Swapping residues in an antibody Fv against a DUF1064 domain-containing protein

The target is a DUF1064 domain-containing protein from Alcaligenes, and the sequence shown may be one domain of it.
Target: MDLTTPLHQEVPRAITRTPAHRYKELQVLQQRGQIRQLVQQPSWSLVPRFFSHLVPACRIRYIADFAYTDNSSGHRIVEAGRDTESLFQGIQRVLLTWVHGITVHRA
Starting antibody Fv, VH and VL: VH: QVQLVQSGAEVKKPGASVKVSCKASGYTFTDYFMNWVRQAPGQGLEWMGLIFPLNGYTNYAQKLQGRVTMTTDTSTSTAYMELRSLRSDDTAVYYCARWQPGSGFDYWGQGTLVTVSS VL: DIQMTQSPSSLSASVGDRVTITCKASQNIDGFLGWYQQKPGKAPKRLIYSFYSKLSGVPSRFSGSGSGTEFTLTISNLQPEDFATYYCQQQDDLPFTFGQGTKLEIK

Structure prediction before any mutation:
């Protein structure tokens, strides 16, 4: 008997959670008044612009999937899906927190 | 504990020069930019320029270009700002403030009053 | 040069009030913005940098928000020690320009 691959083993969100699908969910939340100021693909520079005058290749940005304001807490929420993040994107996400104090929620 | 201690107040005549010092302690001096900011009486804050002690890189506000020189002495962890050809509208409190990306101007010197009068 | 336009230039408020101060950049500064408090005869003190939710030695009643070109400092439950002048500053590109300041006075 081969037990190397259980057919009904639970995996973390095996169902596809595409940005398009998540956008529809967030639009519903905004329509209901639970969130506001929904933005797709928000981005931040990880380095102040003046450094590009010194080192032209010194442009490092992070792009998340969504940002919005949670109406109940007043906090700004930044989301990115966890299924497709490269090593480089993961480093950039950690740098976003270090440079800007923004924590990215992994949806 | 990070500390920036500036030299004492100065009174100058128009046409003279002034050199203000800013002695740093409690951190690695060459890891941070040092900025100079001035404030005329009753006025807002004006950025004058910066220096990076590690390599001597400087950038000065355009209106001060040609009249200002910023230097450091890394052996004493001291930054200097010299302003030449003083005018009465250079009367201000002069501050040093350290900076690196990700911090803002997190520590400031106590300020040095420079009065320019005839 | 990036211009920083601060409003209002002054306001009066009472202890316990909630006030907001707005800063507008002439171009996107990617959140490279600081807020400073200055009391008469004293050096400025950093209150907020970028989107950090809390900085050491800064009371929780101070909060910053904003995006793109528009940023807000909110002071809740005003205390006697909060009556001071407040400056915003962009740190994206040289020269690192300040707003003109907002004087907060006790009513």
């Amino acid at each position: 008997m081969d037990l190397t691959t259980p057919l009904h083993q639970e995996v973390p969100r095996a169902i596809t959670r595409t940005p398009a699908h998540r956008y529809k969910e967030l639009q519903v939340l905004q329509q209901r008044g639970q969130i506001r100021q929904l933005v797709q693909q928000p981005s931040w520079s990880l380095v102040p612009r003046f450094f590009s005058h010194l080192v032209p290749a010194c442009r490092i940005r992070y792009i998340a999937d969504f940002a919005y304001t949670d109406n109940s807490s007043g906090h700004r929420i930044v989301e990115a899906g966890r299924d497709t993040e490269s090593l480089f994107q993961g480093i950039q996400r950690v740098l976003l927190t270090w440079v800007h104090g923004i924590t990215v929620h992994r949806a | 504990q990070v500390q920036l201690v500036q030299s004492g107040a100065e009174v100058k005549k128009p046409g003279a020069s002034v050199k203000v010092s800013c002695k740093a302690s409690g951190y690695t001096f060459t890891d941070y930019f040092m900025n100079w900011v001035r404030q005329a009486p009753g006025q807002g804050l004006e950025w004058m320029g910066l220096i990076f002690p590690l390599n001597g890189y400087t950038n000065y506000a355009q209106k001060l270009q040609g009249r200002v020189t910023m230097t450091t002495d890394t052996s004493t962890s001291t930054a200097y700002m010299e302003l030449r050809s003083l005018r009465s509208d250079d009367t201000a409190v002069y501050y040093c403030a350290r900076w690196q990306p990700g911090s803002g101007f997190d520590y400031w010197g106590q300020g040095t009053l420079v009065t320019v009068s005839s | 040069d990036i211009q920083m336009t601060q409003s209002p230039s002054s306001l009066s408020a009472s202890v316990g009030d909630r006030v907001t101060i707005t800063c507008k950049a002439s171009q996107n500064i990617d959140g490279f913005l600081g807020w400073y408090q200055q009391k008469p005869g004293k050096a400025p003190k950093r209150l907020i940098y970028s989107f950090y939710s809390k900085l050491s030695g800064v009371p929780s009643r101070f909060s910053g928000s904003g995006s793109g070109t528009e940023f807000t400092l909110t002071i809740s439950n005003l205390q006697p020690e909060d009556f001071a002048t407040y400056y915003c500053q962009q740190q994206d590109d040289l020269p690192f320009t300040f707003g003109q300041g907002t004087k907060l006075e006790i009513k």
Every structure and every binding outcome described here is computed, not measured.

Q: Counting straight along each chain, position 57 of the VH lies in CDR-H2. What happens when Y57V replaces its large aromatic tyrosine with a small, greasy valine?

A: This design is predicted to bind about as well as the parent sequence, which stays as it is. Tyr57 packs against the target's Leu54, while Val57 keeps no lasting contact with the target. Since losing that contact makes no clear difference, Tyr57 probably contributes little here.

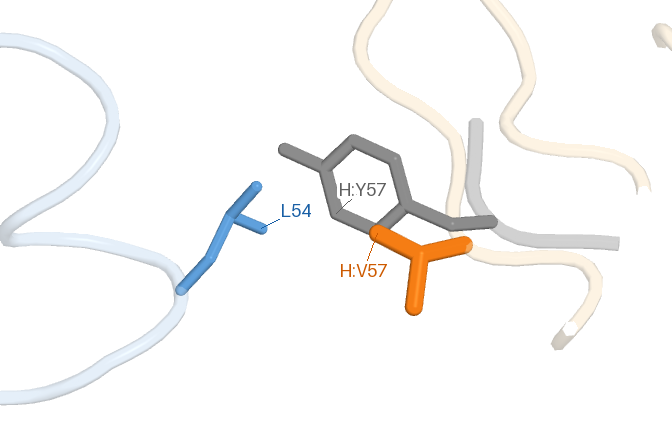
Close-up of Y57V in the VH, with the old side chain in gray, the new one in orange and the target's Leu54 in blue. In every panel, a dashed line is a polar contact in that particular model; the text goes by what most predictions agree on, which may be fewer bonds.

Q: In CDR-L3 of the VL, D93Y trades a short, negatively charged side chain for a large aromatic one. Does the design improve?

A: No clear change in affinity is predicted, so the parent sequence keeps Asp93. That residue packs on the target's Arg49 and Phe50 and hydrogen-bonds to His53. Tyr93 does all of this and also packs on His53, while Gln27 of the VL gains a hydrogen bond to Arg49. Perhaps the added contact only makes up for the negative charge lost beside Arg49.

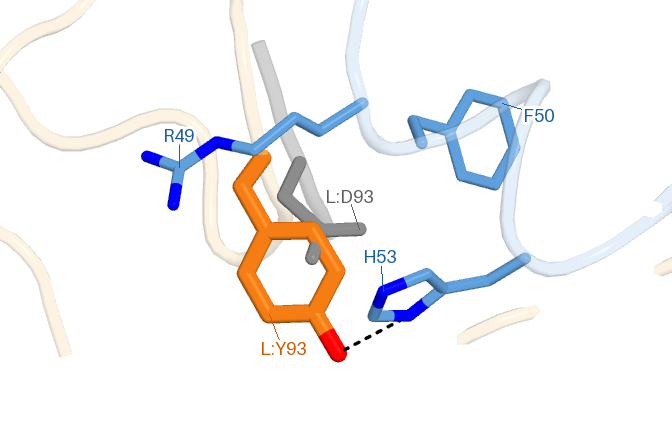
Close-up of D93Y in the VL, with the target's Arg49, Phe50 and His53.

Q: D30H, in CDR-L1 of the VL, swaps an acidic side chain for a histidine ring. How does the design fare?

A: It is expected to reduce affinity, and the swap is not kept. Asp30 packs on the target's Ser45 and forms a salt bridge with its Arg61. The model cannot place His30 dependably, so its new contacts can't be read. The likeliest cost is the negative charge that answers Arg61.

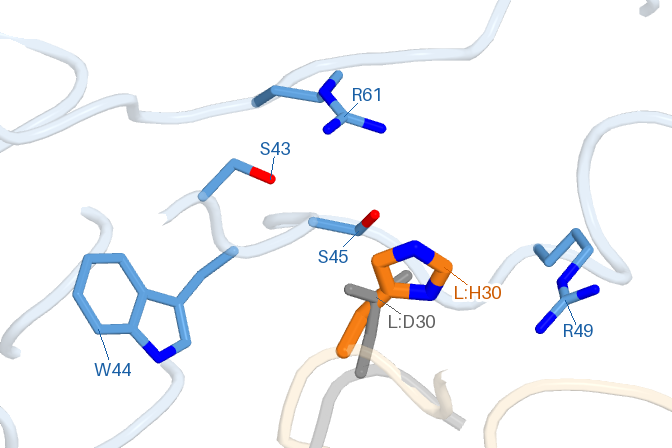
Close-up of D30H in the VL, with the target's Ser43, Trp44, Ser45, Arg49 and Arg61.

Q: Y52L, in CDR-L2 of the VL, removes an aromatic ring and its hydroxyl and leaves a purely greasy side chain. What follows?

A: The prediction is a tie, and the parent sequence stands. Tyr52 packs on the target's His100 and Gly101, its side chain hydrogen-bonds to the backbone of Trp98, and its backbone pairs with that of His100. Leu52 keeps only the packing, though Phe32 of the VL now also packs on Leu46. The greasy contact may be the part that counts most.

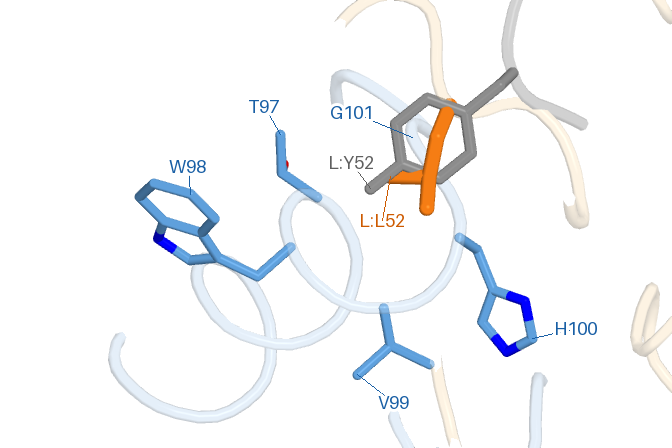
Close-up of Y52L in the VL, with the target's Thr97, Trp98, Val99, His100 and Gly101.

Q: In CDR-H1 of the VH, F33M exchanges a flat ring for a flexible, still greasy chain. Is anything gained or lost?

A: Neither, as far as the prediction can tell, and Phe33 stays. It packs on the target's Phe50 and Phe51, whereas Met33 packs on Phe50 alone. Both side chains are hydrophobic, which may be why the swap is tolerated.

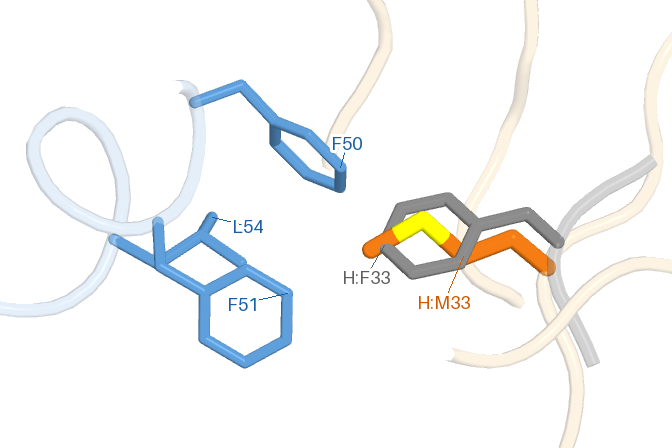
Close-up of F33M in the VH, with the target's Phe50, Phe51 and Leu54.

Q: P101Y, in CDR-H3 of the VH, puts a large aromatic side chain with a hydroxyl where a compact proline sits. What does the design do?

A: It is predicted to bind more tightly, and it becomes the new parent sequence. Pro101 packs on the target's Pro48 and Phe51. Tyr101 packs instead on Leu46, Val47, Trp98 and Val99, its side chain hydrogen-bonds to the backbone of Leu46, and its own backbone hydrogen-bonds to Trp98. Nearby, Phe33 of the VH trades the target's Phe51 for Leu54, and Phe32 of the VL reaches Leu46. Against that, Asp30 of the VL loses its salt bridge with Arg61, and the VL's Phe51 loses a backbone pairing with His100. A large aromatic side chain probably suits this greasy surface better than proline.

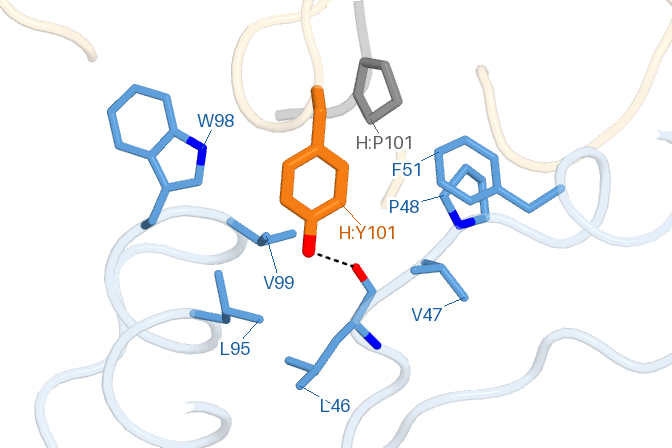
Close-up of P101Y in the VH, with the target's Leu46, Val47, Pro48, Phe51, Leu95, Trp98 and Val99.

Q: With P101Y now in the parent sequence, N28W places a bulky aromatic side chain in CDR-L1 of the VL. Does it help?

A: Predicted binding is essentially unchanged, so Asn28 remains. Asn28 and Trp28 both use their backbone to hydrogen-bond to the target's Arg49, and the new ring adds no contact of its own. Asp30 of the VL gains packing on Trp44, a hydrogen bond to the backbone of Ser45 and a salt bridge with Arg61, while Tyr101 of the VH loses its backbone hydrogen bond to Trp98. The shared backbone bond may explain the tie.

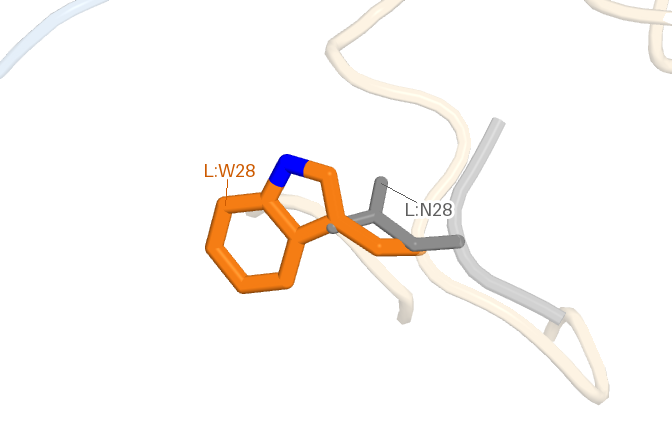
Close-up of N28W in the VL, where no target residue is close enough to be drawn.

Q: S53V, in CDR-L2 of the VL, replaces a small polar side chain with a small greasy one. What is the effect?

A: This design is predicted to bind worse, and the parent sequence keeps Ser53. Ser53 only grazes the target's Val99, His100 and Gly101, and Val53 grazes just the last two. Tyr52 of the VL gains a hydrogen bond to the backbone of His100, while Phe32 loses its packing on Leu46. These small shifts don't clearly explain the result, though the lost hydroxyl may matter.

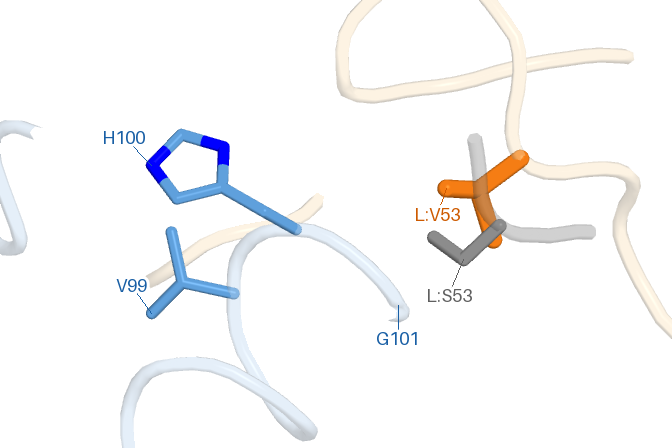
Close-up of S53V in the VL, with the target's Val99, His100 and Gly101.

Q: F32I, in CDR-L1 of the VL, keeps a greasy side chain but gives up the aromatic ring. Is greasiness enough?

A: Apparently not: the design is predicted to bind far more weakly, and Phe32 stays. Phe32 packs on the target's Ser45, Leu46, Val47, Pro48, Val99 and His100, but Ile32 packs only on His100, and the predicted pose shifts. In the VH, Tyr57 gains Phe50, and Tyr101 gains Pro48 and bonds to the backbone of Ser45 instead of Leu46. Phe33 loses Leu54, and Trp99 loses the target's Phe51. The smaller side chain probably cannot cover the same surface.

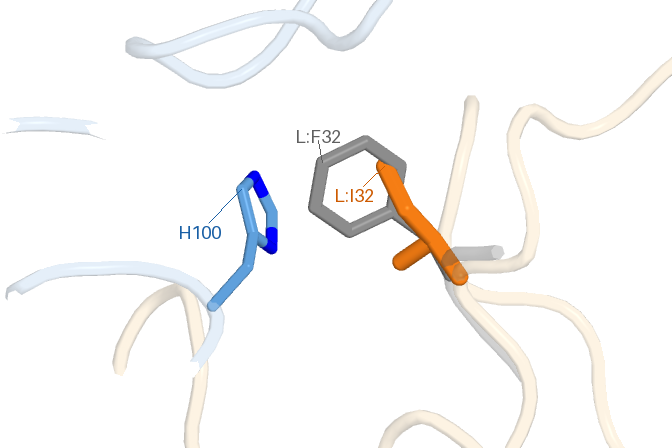
Close-up of F32I in the VL, with the old binder laid onto the new pose and the target's His100.

Q: N28R returns to CDR-L1 of the VL, this time with a long, positively charged side chain. How does it compare?

A: A predicted loss, so Asn28 is kept again. The backbone hydrogen bond to the target's Arg49 survives, and Arg28 adds a hydrogen bond to Ser43, but it also lies close to Arg61, which carries the same charge. Arg18 of the VL likewise comes near the target's Arg36. Tyr101 of the VH gains Pro48 and Phe51 but loses its contacts with Trp98, and Phe33 loses Leu54. Repulsion between positive charges is a plausible cause.

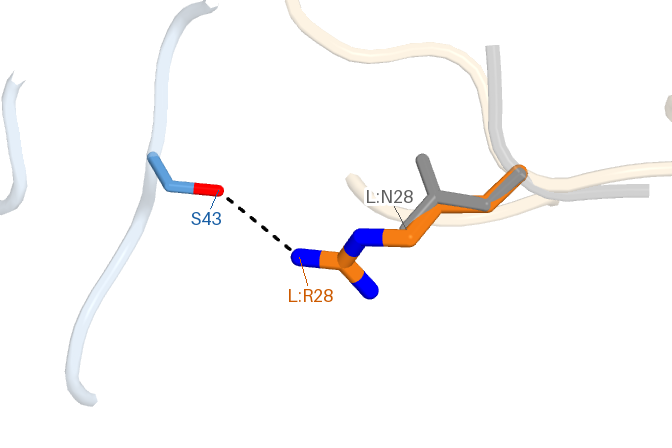
Close-up of N28R in the VL, with the old binder laid onto the new pose and the target's Ser43.

Q: S103T, in CDR-H3 of the VH, adds a little bulk while keeping a hydroxyl. Is that worth having?

A: The design is predicted to perform like the parent sequence, which does not change. Ser103 has no lasting contact with the target. Thr103 packs on Trp98, and Tyr101 of the VH gains packing on Phe51. So small an addition may be too little to register.

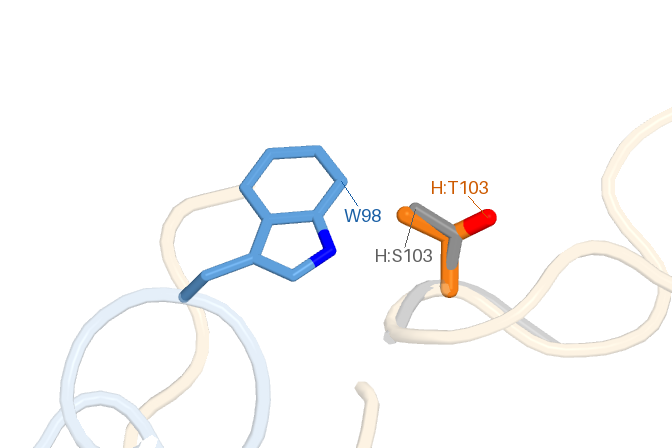
Close-up of S103T in the VH, with the target's Trp98.

Q: At the same VH position, S103D brings in a negative charge. Does that do more?

A: Again, no real difference is predicted, and Ser103 stays. Asp103 merely brushes the target's Trp98, although Lys54 of the VL gains a hydrogen bond to that residue's backbone. The acid seems to find no positively charged partner here.

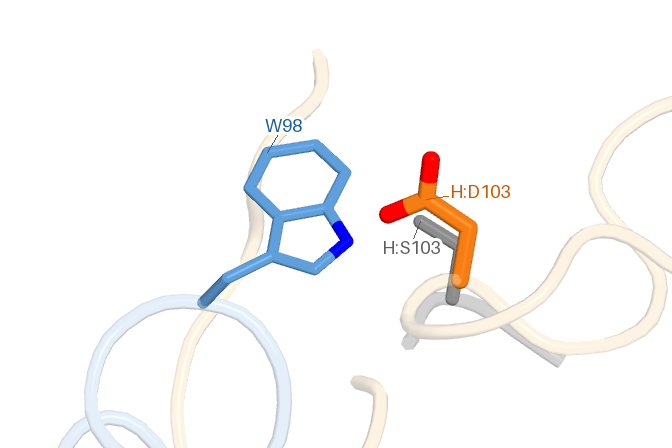
Close-up of S103D in the VH, with the target's Trp98.

Q: S103R offers that VH position a long side chain with a positive charge. And now?

A: Affinity is expected to be enhanced, and the parent sequence now carries P101Y+S103R. Where Ser103 makes no lasting contact, Arg103 packs on the target's Trp98 and hydrogen-bonds to its backbone. Tyr101 of the VH also gains Phe51, and in the VL Tyr49 packs on Val99 while Ser53 hydrogen-bonds to the backbone of Trp98. The length of arginine probably lets it pack and bond at once.

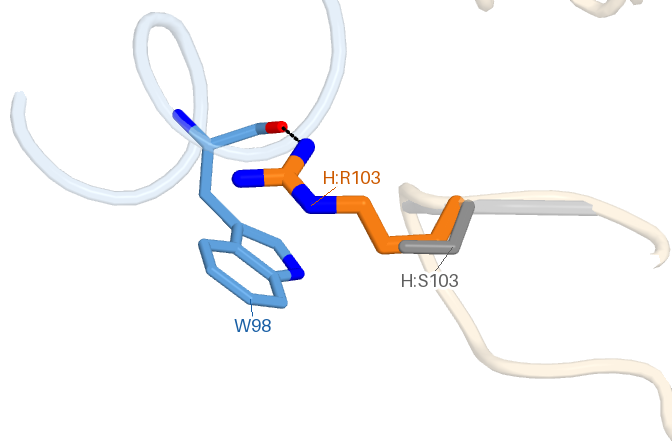
Close-up of S103R in the VH, with the target's Trp98.

Q: In CDR-L3 of the VL, Q91Y replaces a medium-sized polar side chain with a larger aromatic one. What comes of it?

A: A large predicted loss, and Gln91 stays. Both residues only skim the target's Pro48 and Phe50, so the direct contacts don't explain the drop. The changes lie around them: in the VH, Gln100 gains Trp98 while Tyr101 gives up Trp98 for Pro48. In the VL, Tyr52 gains a hydrogen bond to the backbone of His100, but Phe32 loses Leu46 and Phe51 loses His100. The extra bulk may disturb neighboring residues.

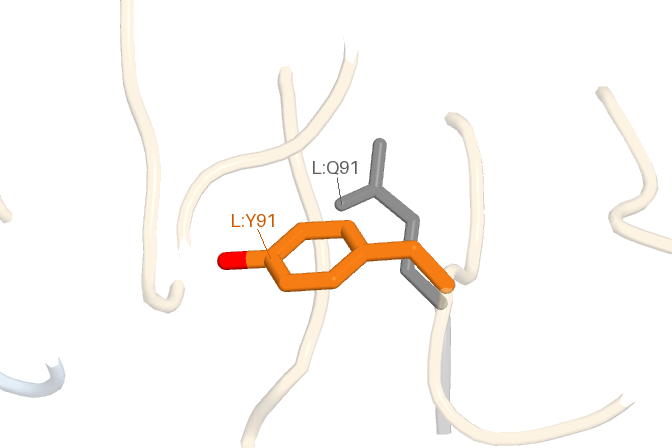
Close-up of Q91Y in the VL, where no target residue is close enough to be drawn.

Q: F32W, in CDR-L1 of the VL, keeps an aromatic side chain but makes it larger. Does size pay?

A: The design is predicted to bind more weakly, so Phe32 remains. Trp32 still packs on the target's Leu46, Val47, Pro48, Val99 and His100, and it exchanges packing on Ser45 for a hydrogen bond. Tyr101 of the VH gains Leu46 and Val47, and Asp30 of the VL bonds to the backbone of Ser45. However, Tyr49 of the VL loses Val99, and Tyr52 loses its backbone pairing with His100 and its packing on Ile102. The larger ring may crowd its neighbors.

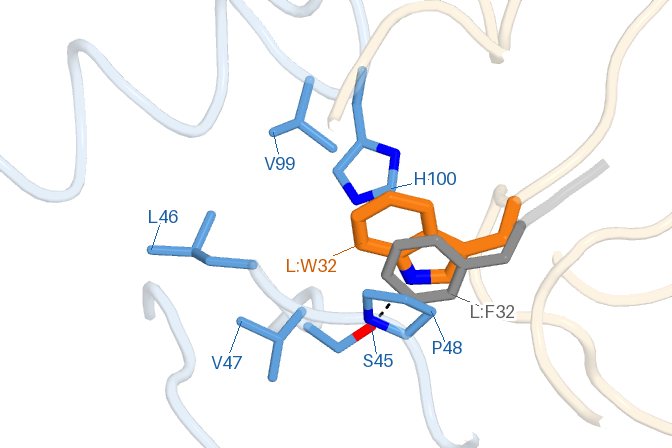
Close-up of F32W in the VL, with the target's Ser45, Leu46, Val47, Pro48, Val99 and His100.

Q: S53M, in CDR-L2 of the VL, tries a long, greasy side chain in place of serine. What does it bring?

A: The swap is expected to reduce affinity, and Ser53 is retained. Ser53 hydrogen-bonds to the backbone of the target's Trp98, whereas Met53 packs on Gly101 instead. Gln100 of the VH gains Trp98, and in the VL Asp30 and Tyr52 gain hydrogen bonds to Ser45 and the backbone of His100. Phe32, Tyr49 and Ser50 of the VL lose packing on Leu46, Val99 and His100 respectively. Losing serine's polar group is a likely part of the cost.

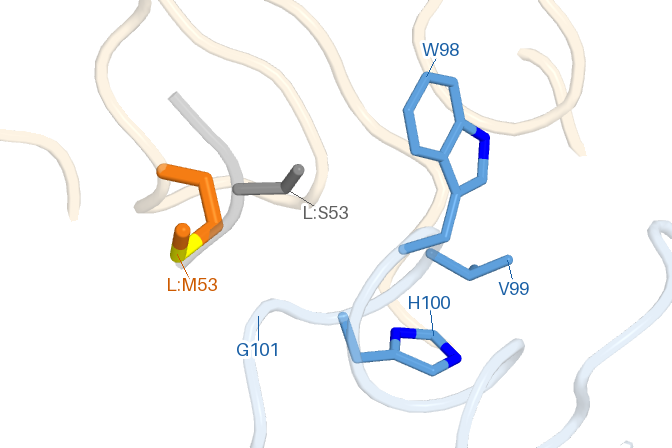
Close-up of S53M in the VL, with the target's Trp98, Val99, His100 and Gly101.

The best sequence overall is therefore the one carrying P101Y+S103R, both in CDR-H3 of the VH. It is predicted to bind far more tightly than the starting sequence, with moderate confidence in the modelled interface.
Best design, VH and VL: VH: QVQLVQSGAEVKKPGASVKVSCKASGYTFTDYFMNWVRQAPGQGLEWMGLIFPLNGYTNYAQKLQGRVTMTTDTSTSTAYMELRSLRSDDTAVYYCARWQYGRGFDYWGQGTLVTVSS VL: DIQMTQSPSSLSASVGDRVTITCKASQNIDGFLGWYQQKPGKAPKRLIYSFYSKLSGVPSRFSGSGSGTEFTLTISNLQPEDFATYYCQQQDDLPFTFGQGTKLEIK

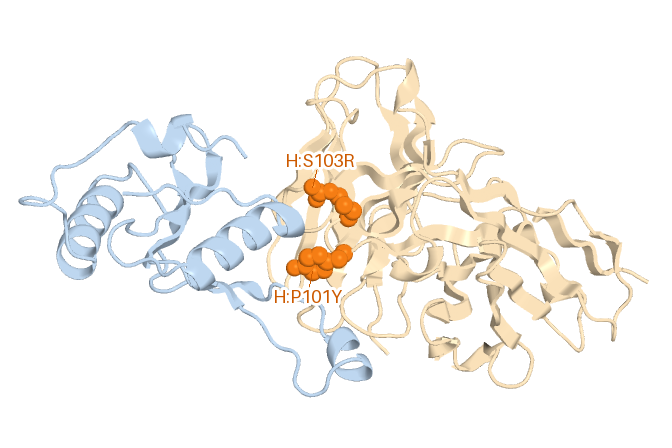
The whole final complex, with the target in pale blue, the binder in pale orange and the side chains that differ from the start as orange spheres.

What does this target want from a binder? The predictions favor aromatic side chains over its greasy surface. VH position 101 does better with tyrosine than proline, and VL position 32 favors phenylalanine, since both the smaller isoleucine and the larger tryptophan are predicted to be worse. VH position 103 favors a long side chain that can both pack on the target's Trp98 and hydrogen-bond to its backbone; arginine does so, while threonine and aspartate change little.

Charge matters near the target's arginines. At VL position 30, aspartate is favored over histidine. At VL position 28, avoid a positive charge, although bulk alone is tolerated. VL position 53 favors small, polar serine over greasy replacements, and VL position 91 is better left as glutamine than made tyrosine. VH positions 33 and 57 and VL positions 52 and 93 tolerate the swaps tried, so they look like poor places to seek large gains. Trp99 of the VH and Asp92 of the VL also make extensive modelled contacts, but neither is swapped here, so their importance remains untested.